The binder covers a patch of the Synechococcus small ribosomal subunit protein bS20 where helices present hydrophobic side chains, bordered by positive charges and a proline-rich tail. It is a nanobody, and it reaches this surface with its loops CDR1, CDR2 and CDR3.

Target: MANIKSAQKRIAVAERNRLRNRMYNAGVRTLVKKCLGACTAHGAHPDEAGRELVTTSVRAAFSRIDKAVKRGVLHRNAAAHQKSRLSRVVKQALEPAPPAPSAHG

Starting nanobody: QVQLQESGGGLVQAGGSLRLSCTTSGFTDDDYLISWFRQAPGEEREFVGAIYVSIDEAYYADSVKGRFTISRDNAKNTFYLQMNSLKTEDTAVYYCAATRGFRPYWYRPSAYDYWGQGTQVTVSS

Predicted structure:
């Protein structure tokens, strides 16, 4: 009786935690997606509005990642890795576009 | 070492459908781009579509939007290009390409470090 009820409680807690983590990770994914889109658009057509959007969107993504760590949804090492990856993309987008192939090709 | 192998090419009539596969190996995480390019004789490689695996976000060339879809089989590290409503102008050698991380210039062949050998798709009228 007690072992069965305790096992059912553990299953219910695990399910709730899995759903909460999935929802929070979806929120991080949404902000990362927006930042990557801003980086792609700015890289294709650089302008001041695009630069501002890249900067604003990366800050929003970092803030959401930091909150995921604070809430225990994401380990701080994983958060640092995600931020590092995103920072590299932002740097690529804010640098001049790579040269296209030569005019002959 | 990263390796890519395409399969599923063939002859199909216009209006038909075909599914290409790209089997990947050598990636240790999900931080990479997979893309499809195609090359008709005498032309440069043309972007078809890409997926950033980490967030499952796909991008498509305007010429294939609504007709082509990229998907993956999580169990096998295999990516698919579903090609519907095929036209004769879709005839080309199709290449799977990959690179680690996300590149803002994912639509350029120069963004990709690894390439498959290609698979021929021929669409007859």
């Amino acid at each position: 009786m007690a072992n069965i009820k305790s096992a059912q409680k553990r299953i219910a807690v695990a399910e709730r935690n899995r759903l909460r983590n999935r929802m929070y990770n979806a929120g991080v994914r949404t902000l990362v997606k927006k930042c990557l889109g801003a980086c792609t658009a700015h890289g294709a057509h650089p302008d001041e509005a695009g630069r501002e959007l890249v900067t604003t969107s990366v800050r929003a993504a970092f803030s959401r990642i930091d909150k995921a760590v604070k809430r225990g949804v994401l380990h701080r090492n994983a958060a640092a890795h995600q931020k590092s990856r995103l920072s590299r993309v932002v740097k690529q987008a804010l640098e001049p576009a790579p040269p296209a192939p030569s005019a002959h090709g | 070492q990263v390796q890519l192998q395409e399969s599923g090419g063939g002859l199909v009539q216009a209006g038909g459908s075909l599914r290409l596969s790209c089997t990947t190996s050598g990636f240790t995480d999900d931080d990479y781009l997979i893309s499809w390019f195609r090359q008709a004789p005498g032309e440069e490689r043309e972007f078809v579509g890409a997926i950033y695996v980490s967030i499952d976000e796909a991008y498509y060339a305007d010429s294939v939007k609504g007709r082509f879809t990229i998907s993956r089989d999580n169990a096998k590290n295999t990516f698919y290009l579903q090609m519907n409503s095929l036209k004769t102008e879709d005839t080309a050698v199709y290449y799977c390409a990959a690179t680690r991380g996300f590149r803002p210039y994912w639509y350029r062949p120069s963004a990709y470090d690894y390439w498959g050998q290609g698979t021929q798709v021929t669409v007859s009228s």

All structures and outcomes here are computed, so they are plausible predictions that no measurement has checked. Numbering runs sequentially along each chain. Each candidate is built from, and compared with, the best design so far, called the template.

## Candidate 1

What do F102Y, P104Q and Y105N do to CDR3?

Prediction: Binding is greatly reduced. In the template, F102 rests against target L36 and V89, P104 against target C39, V89, Q92 and A93, and Y105 against target G43 and P98. More polar side chains may suit this largely nonpolar surface poorly, but the candidate cannot be placed reliably.

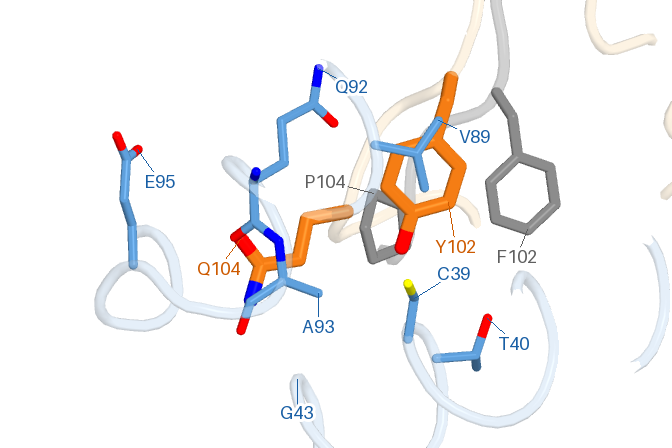
P104Q and F102Y overlaid on the template's pose near target C39, V89 and Q92, with old side chains gray, new ones orange and target residues blue. Throughout, dashed lines are the polar contacts of just the one model drawn; the text follows the consensus of the predictions, so the two can differ.

## Candidate 2

How do D56Q, R103H and Y105F fare?

Prediction: They come out far behind. D56 and R103 only graze target R29 and Q92, respectively, and Y105F keeps its ring. The new pose is uncertain, and the old contacts do not explain so large a loss.

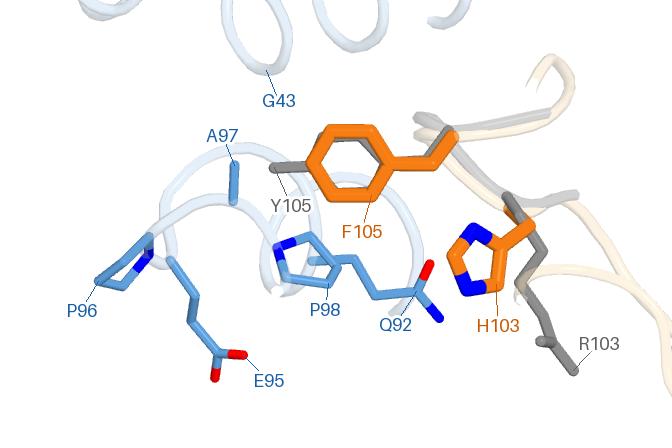
Y105F and R103H overlaid on the template's pose, near target G43, Q92 and P98.

## Candidate 3

What follows from S54Y, P104Y and Y105V?

Prediction: The candidate is far inferior by the score, with no dependable pose. Tyrosines replace small residues near target R85 and V89, while valine removes the ring beside target P98. Aromatic rings stack well on proline, so that loss may matter.

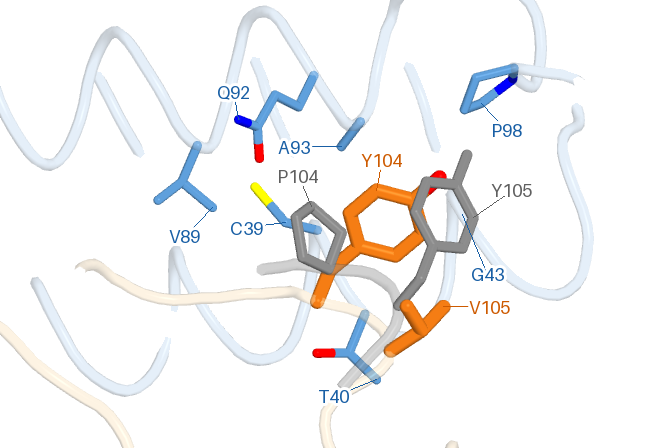
P104Y and Y105V with target C39, V89 and P98.

## Candidate 4

What about three neighbors together, P104T, Y105L and W106Q?

Prediction: Binding is expected to be much weaker. Alongside the contacts of P104 and Y105, the template's W106 lies against target T40 and hydrogen-bonds to it. Glutamine can hydrogen-bond too but lacks tryptophan's broad face; where it would sit is unresolved.

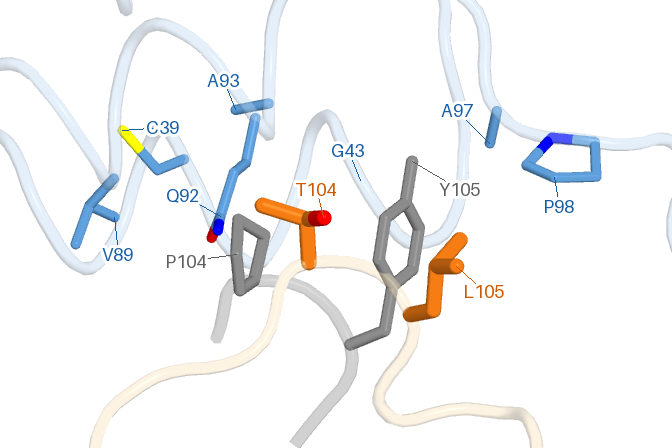
P104T and Y105L with target G43, V89 and P98.

## Candidate 5

How does CDR3 respond to R103D, P104L and R108L?

Prediction: The design falls far behind and finds no clear placement. Leucine's side chain cannot reproduce the hydrogen bond from R108 to the backbone of target P98, which is one possible cost.

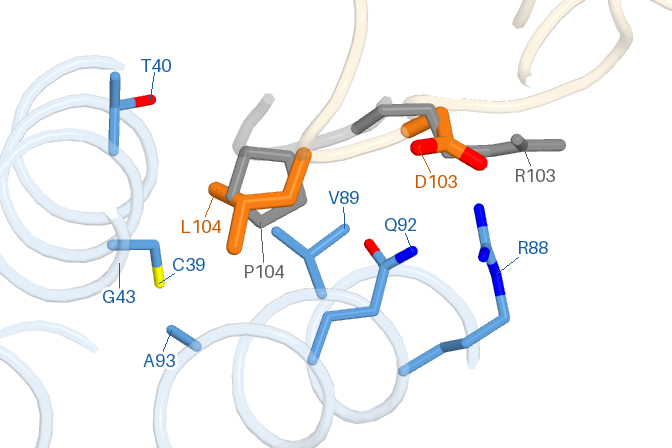
P104L and R103D with target R88, V89 and Q92.

## Candidate 6

What is the effect of D56E, E57H and R103Y?

Prediction: Computed binding is sharply reduced, and the pose is unreliable. The template's E57 forms a salt bridge with target K33, which histidine, lacking a negative charge, is unlikely to replace.

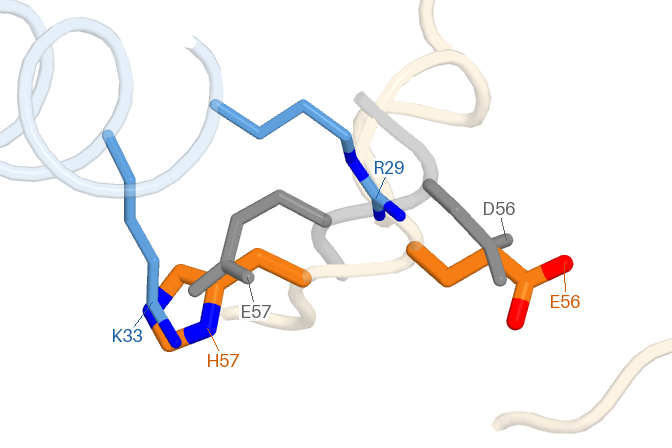
E57H and D56E with target R29 and K33.

## Candidate 7

How do three leucines, I55L, F102L and R103L, compare?

Prediction: They are far inferior by the score. I55 lies along target R29 and K33, and F102 covers target L36 and V89. Leucine keeps both positions hydrophobic, so shape may matter, though no trustworthy pose confirms this.

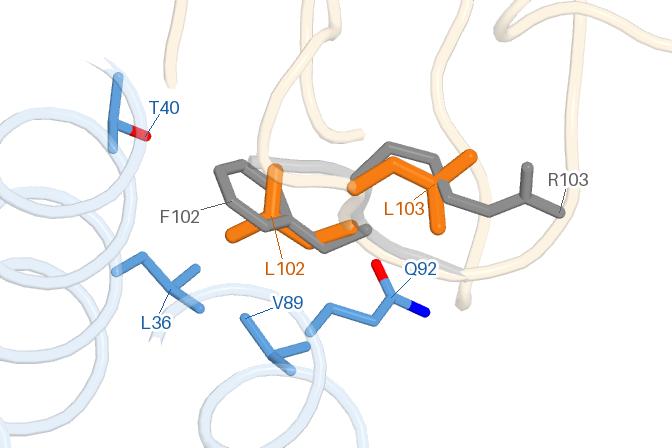
F102L and R103L overlaid on the template's pose, near target L36, V89 and Q92.

## Candidate 8

What happens with D30F, S54T and P104A?

Prediction: The nanobody is predicted to bind much more weakly, in an undetermined position. D30F removes a CDR1 salt bridge to target R85, and alanine offers less surface than proline to target V89 and A93. Either could contribute.

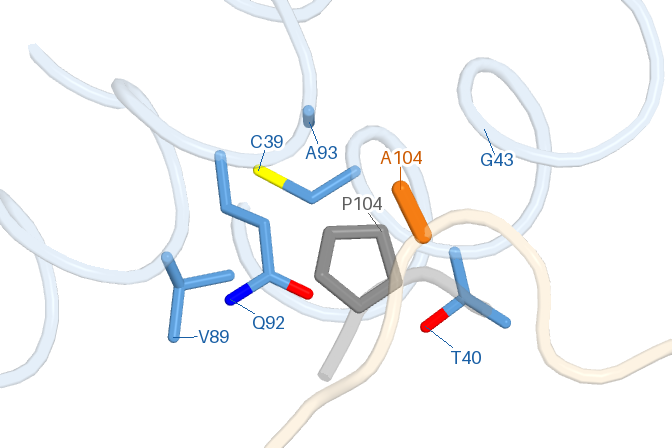
P104A with target C39, V89 and A93.

## Candidate 9

Where do Y52F, S54N and Y105H leave the design?

Prediction: It ends up far behind, without a settled pose. Y52 touches target L36 and Y105 touches target P98. Both positions keep a ring, so the contacts offer no clear explanation.

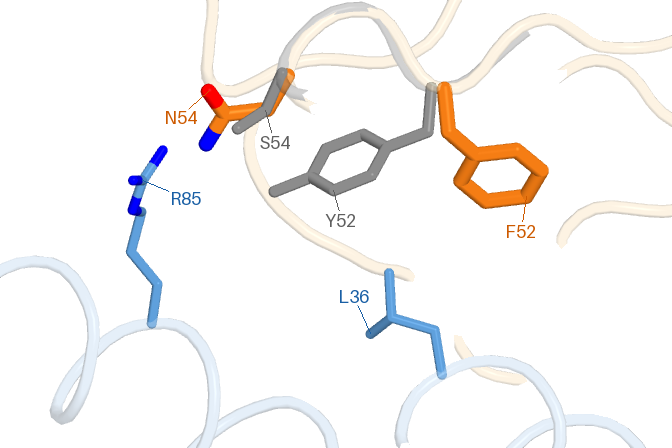
S54N and Y52F overlaid on the template's pose, near target L36 and R85.

## Candidate 10

What do D31W, D56E and P104Y bring?

Prediction: Modelled binding is greatly reduced. D31 leans on target R85 and pairs with its charge, which neutral tryptophan cannot match. That may contribute, although the new contacts cannot be established.

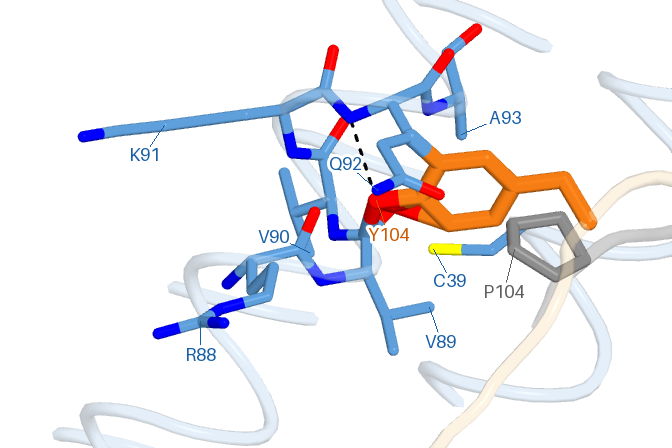
P104Y with target C39, V89 and Q92.

## Candidate 11

How about S54A, F102Y and R108Y?

Prediction: This set is much inferior by the score. It adds a hydroxyl near target L36 and V89 and replaces the arginine bonded to target P98. With the pose in doubt, the cause stays open.

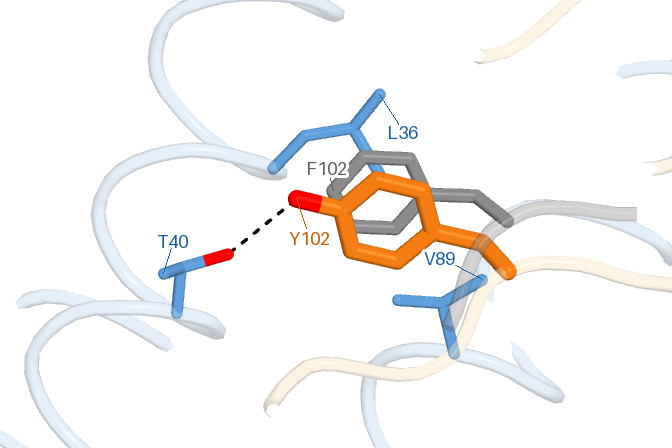
F102Y with target L36, T40 and V89.

## Candidate 12

What comes of D31G, I55T and F102Y, one in each loop?

Prediction: The candidate comes out far behind, its placement uncertain. Glycine gives up the salt bridge to target R85, and threonine offers target R29 and K33 less nonpolar surface, both plausible costs. The starting nanobody is still the template.

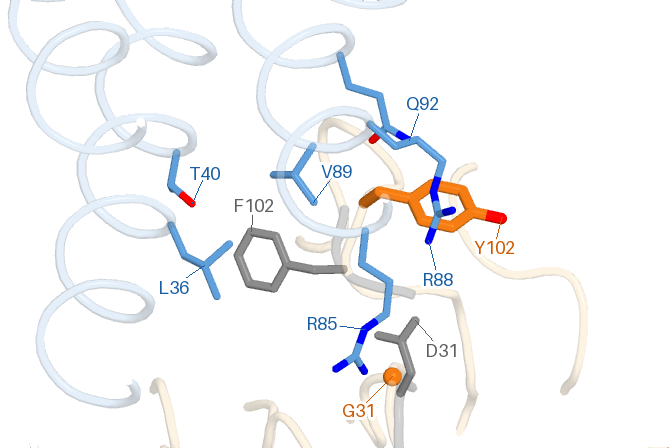
F102Y and D31G overlaid on the template's pose, near target L36, R85 and V89.

## Candidate 13

How do Y52R, F102Y and P104R fare?

Prediction: The nanobody is predicted to bind more tightly, in a different pose. Binder position 52 leaves target L36 to touch and hydrogen-bond with target T40. Y102 retains the contacts with target L36 and V89 and adds a hydrogen bond from its backbone to target Q92.

Where P104 sat against target C39 and V89, the longer R104 reaches target P46, L94 and E95 and hydrogen-bonds to the backbone of target A93. F102Y also appears in losing candidates, so the gain may depend on the combination and its new pose. All three mutations enter the template.

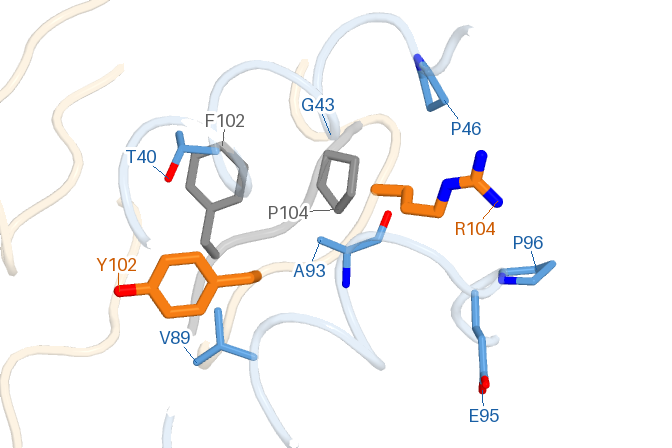
P104R and F102Y near target P46, V89, A93 and E95, with the old binder overlaid on the new pose.

## Candidate 14

What is the effect of G101W, Y102F and S110F?

Prediction: Computed binding is greatly reduced. W101 presses against target Q92, which glycine only skimmed, and F110 finds new contacts with target A100 and P101. F102 keeps the contacts of Y102, but binder R104 loses its hydrogen bond to target A93. Added bulk may disturb the loop more than the new contacts repay.

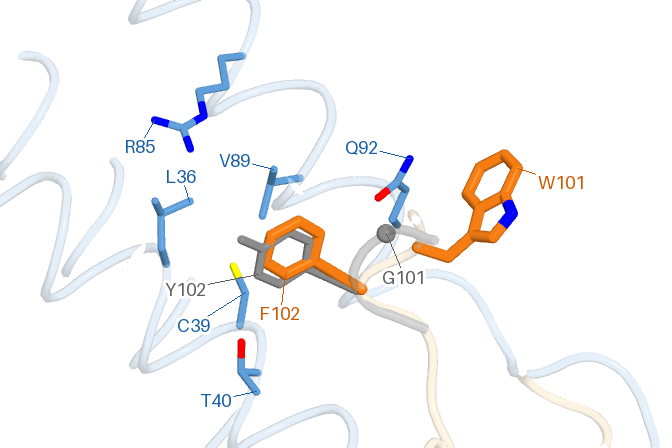
Y102F and G101W with target L36, V89 and Q92.

## Candidate 15

What happens with R52H, R104F and S110V?

Prediction: The candidate comes out ahead, and the pose shifts. H52 still touches target T40, without the hydrogen bond. F104 gives up the bond to target A93, keeps target P46 and E95, and adds target G43, A97 and P98. V110 meets target P101, where serine had no lasting contact. Nonpolar side chains plausibly suit these proline-rich loops.

Elsewhere, binder L33 gains contact with target T40 and binder S54 hydrogen-bonds to target R85. Against that, binder Y102 loses target L36 and its bond to target Q92, and binder R100 approaches the like-charged target R88. No mutation can be credited alone, and all three join the template.

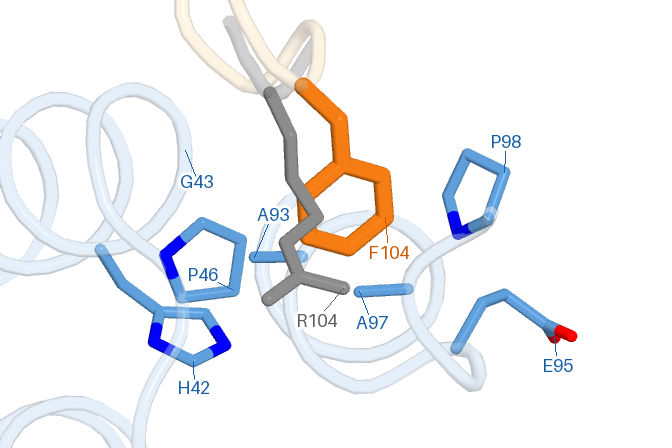
R104F near target G43, P46, A97 and P98, with the old binder overlaid on the new pose.

## Candidate 16

How do E57I, R100K and Y102F compare?

Prediction: They are far inferior by the score and yield no reliable pose. E57 only brushes target G37, lysine keeps the positive charge near target R88, and phenylalanine keeps the ring that meets target V89, Q92 and A93. These contacts leave the drop unexplained.

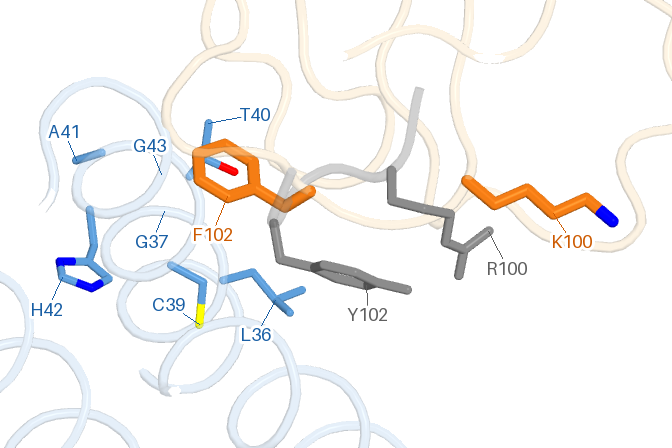
Y102F and R100K overlaid on the template's pose, with target L36, C39 and T40.

## Candidate 17

What follows from H52L, I55V and F104P?

Prediction: Much weaker binding is expected, with the pose unresolved. H52L changes the contact with target T40, and I55V trims the side chain against target K33 and L36. Proline, the original residue at 104, probably cannot span target P46 and P98 as phenylalanine does.

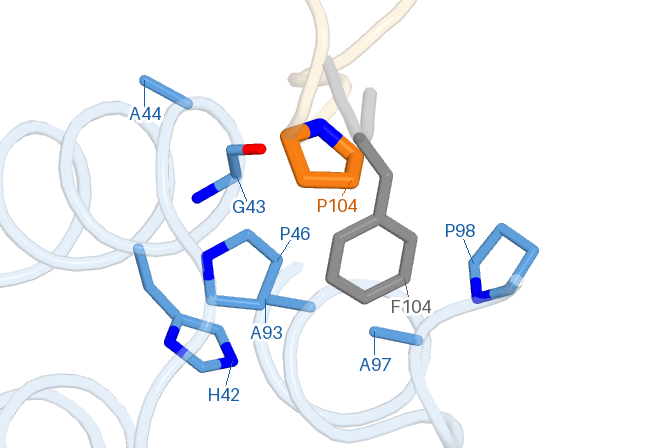
F104P overlaid on the template's pose, near target G43, P46 and P98.

## Candidate 18

What do D31E, S54T and Y107L do?

Prediction: The design lands far behind, with no firm placement. D31 and S54 both engage target R85, while Y107 lies against target A44 and H45. The first two mutations preserve chemistry but alter shape, so geometry at R85 or the lost ring may be responsible.

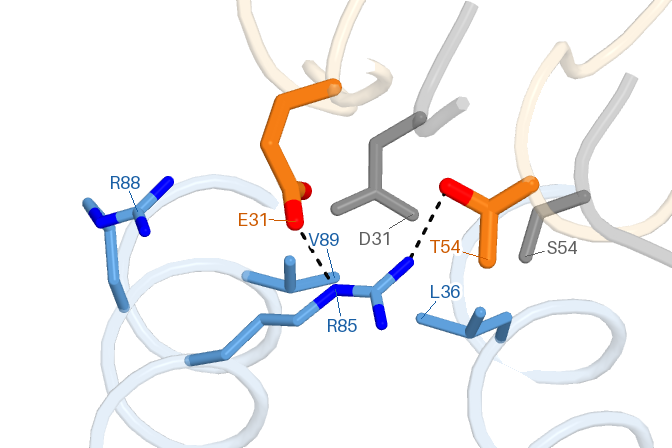
D31E and S54T with target R85 and R88.

## Candidate 19

How does CDR3 respond to F104N, Y105F and Y107F?

Prediction: Modelled binding is sharply reduced, and the arrangement is unclear. Asparagine removes the ring contacting target P46 and P98, and Y105F removes the hydroxyl that bonds to the backbone of target P98. Both are plausible costs, while Y107F keeps the ring that meets target A44 and H45.

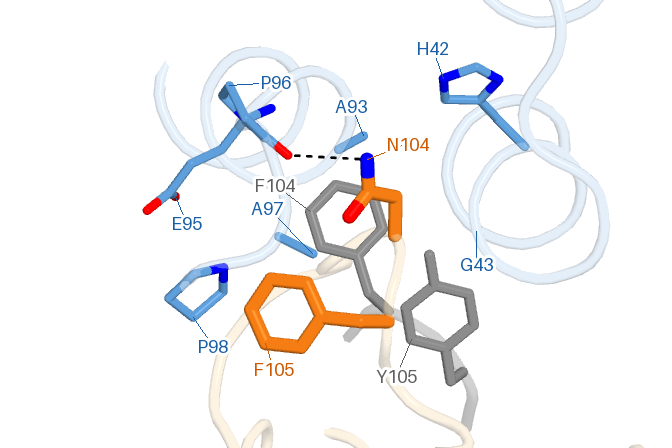
F104N and Y105F with target G43, A97 and P98.

## The resulting design

Candidate 15 is the overall best, far ahead of the start in the prediction, with a confidently modelled interface. Its net mutations are Y52H, F102Y, P104F and S110V.

Final nanobody: QVQLQESGGGLVQAGGSLRLSCTTSGFTDDDYLISWFRQAPGEEREFVGAIHVSIDEAYYADSVKGRFTISRDNAKNTFYLQMNSLKTEDTAVYYCAATRGYRFYWYRPVAYDYWGQGTQVTVSS

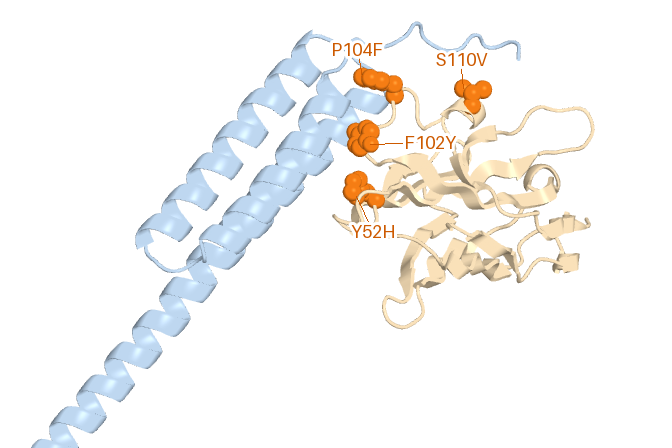
The whole final complex, with the target pale blue, the binder pale orange and side chains that differ from the start as orange spheres.

## What this target wants

The predictions favor an aromatic CDR3. Binder Y102 covers target V89, Q92 and A93, F104 spans target P46 and P98, and Y105 follows the target's tail from P98 to P101. Binder W106 and Y107 cover target T40, G43, A44 and H45, while the small hydrophobic V110 meets target P101. The side chains of Y105 and W106 also hydrogen-bond to the target's backbone, so rings with a hydrogen-bond donor appear to suit those positions.

In the other loops, the favored design offers target R85 an acid at 31 and a small hydroxyl at 54. It sets hydrophobic I55 against target K33 and L36, and gathers L33, H52 and Y59 around target T40.

The predictions discourage replacing binder Y105, D31, S54 or I55, or loading positions 101 and 110 with large rings, since every candidate that does so falls far behind. Because mutations always come in threes, these are patterns across combinations, and no single position's effect is isolated.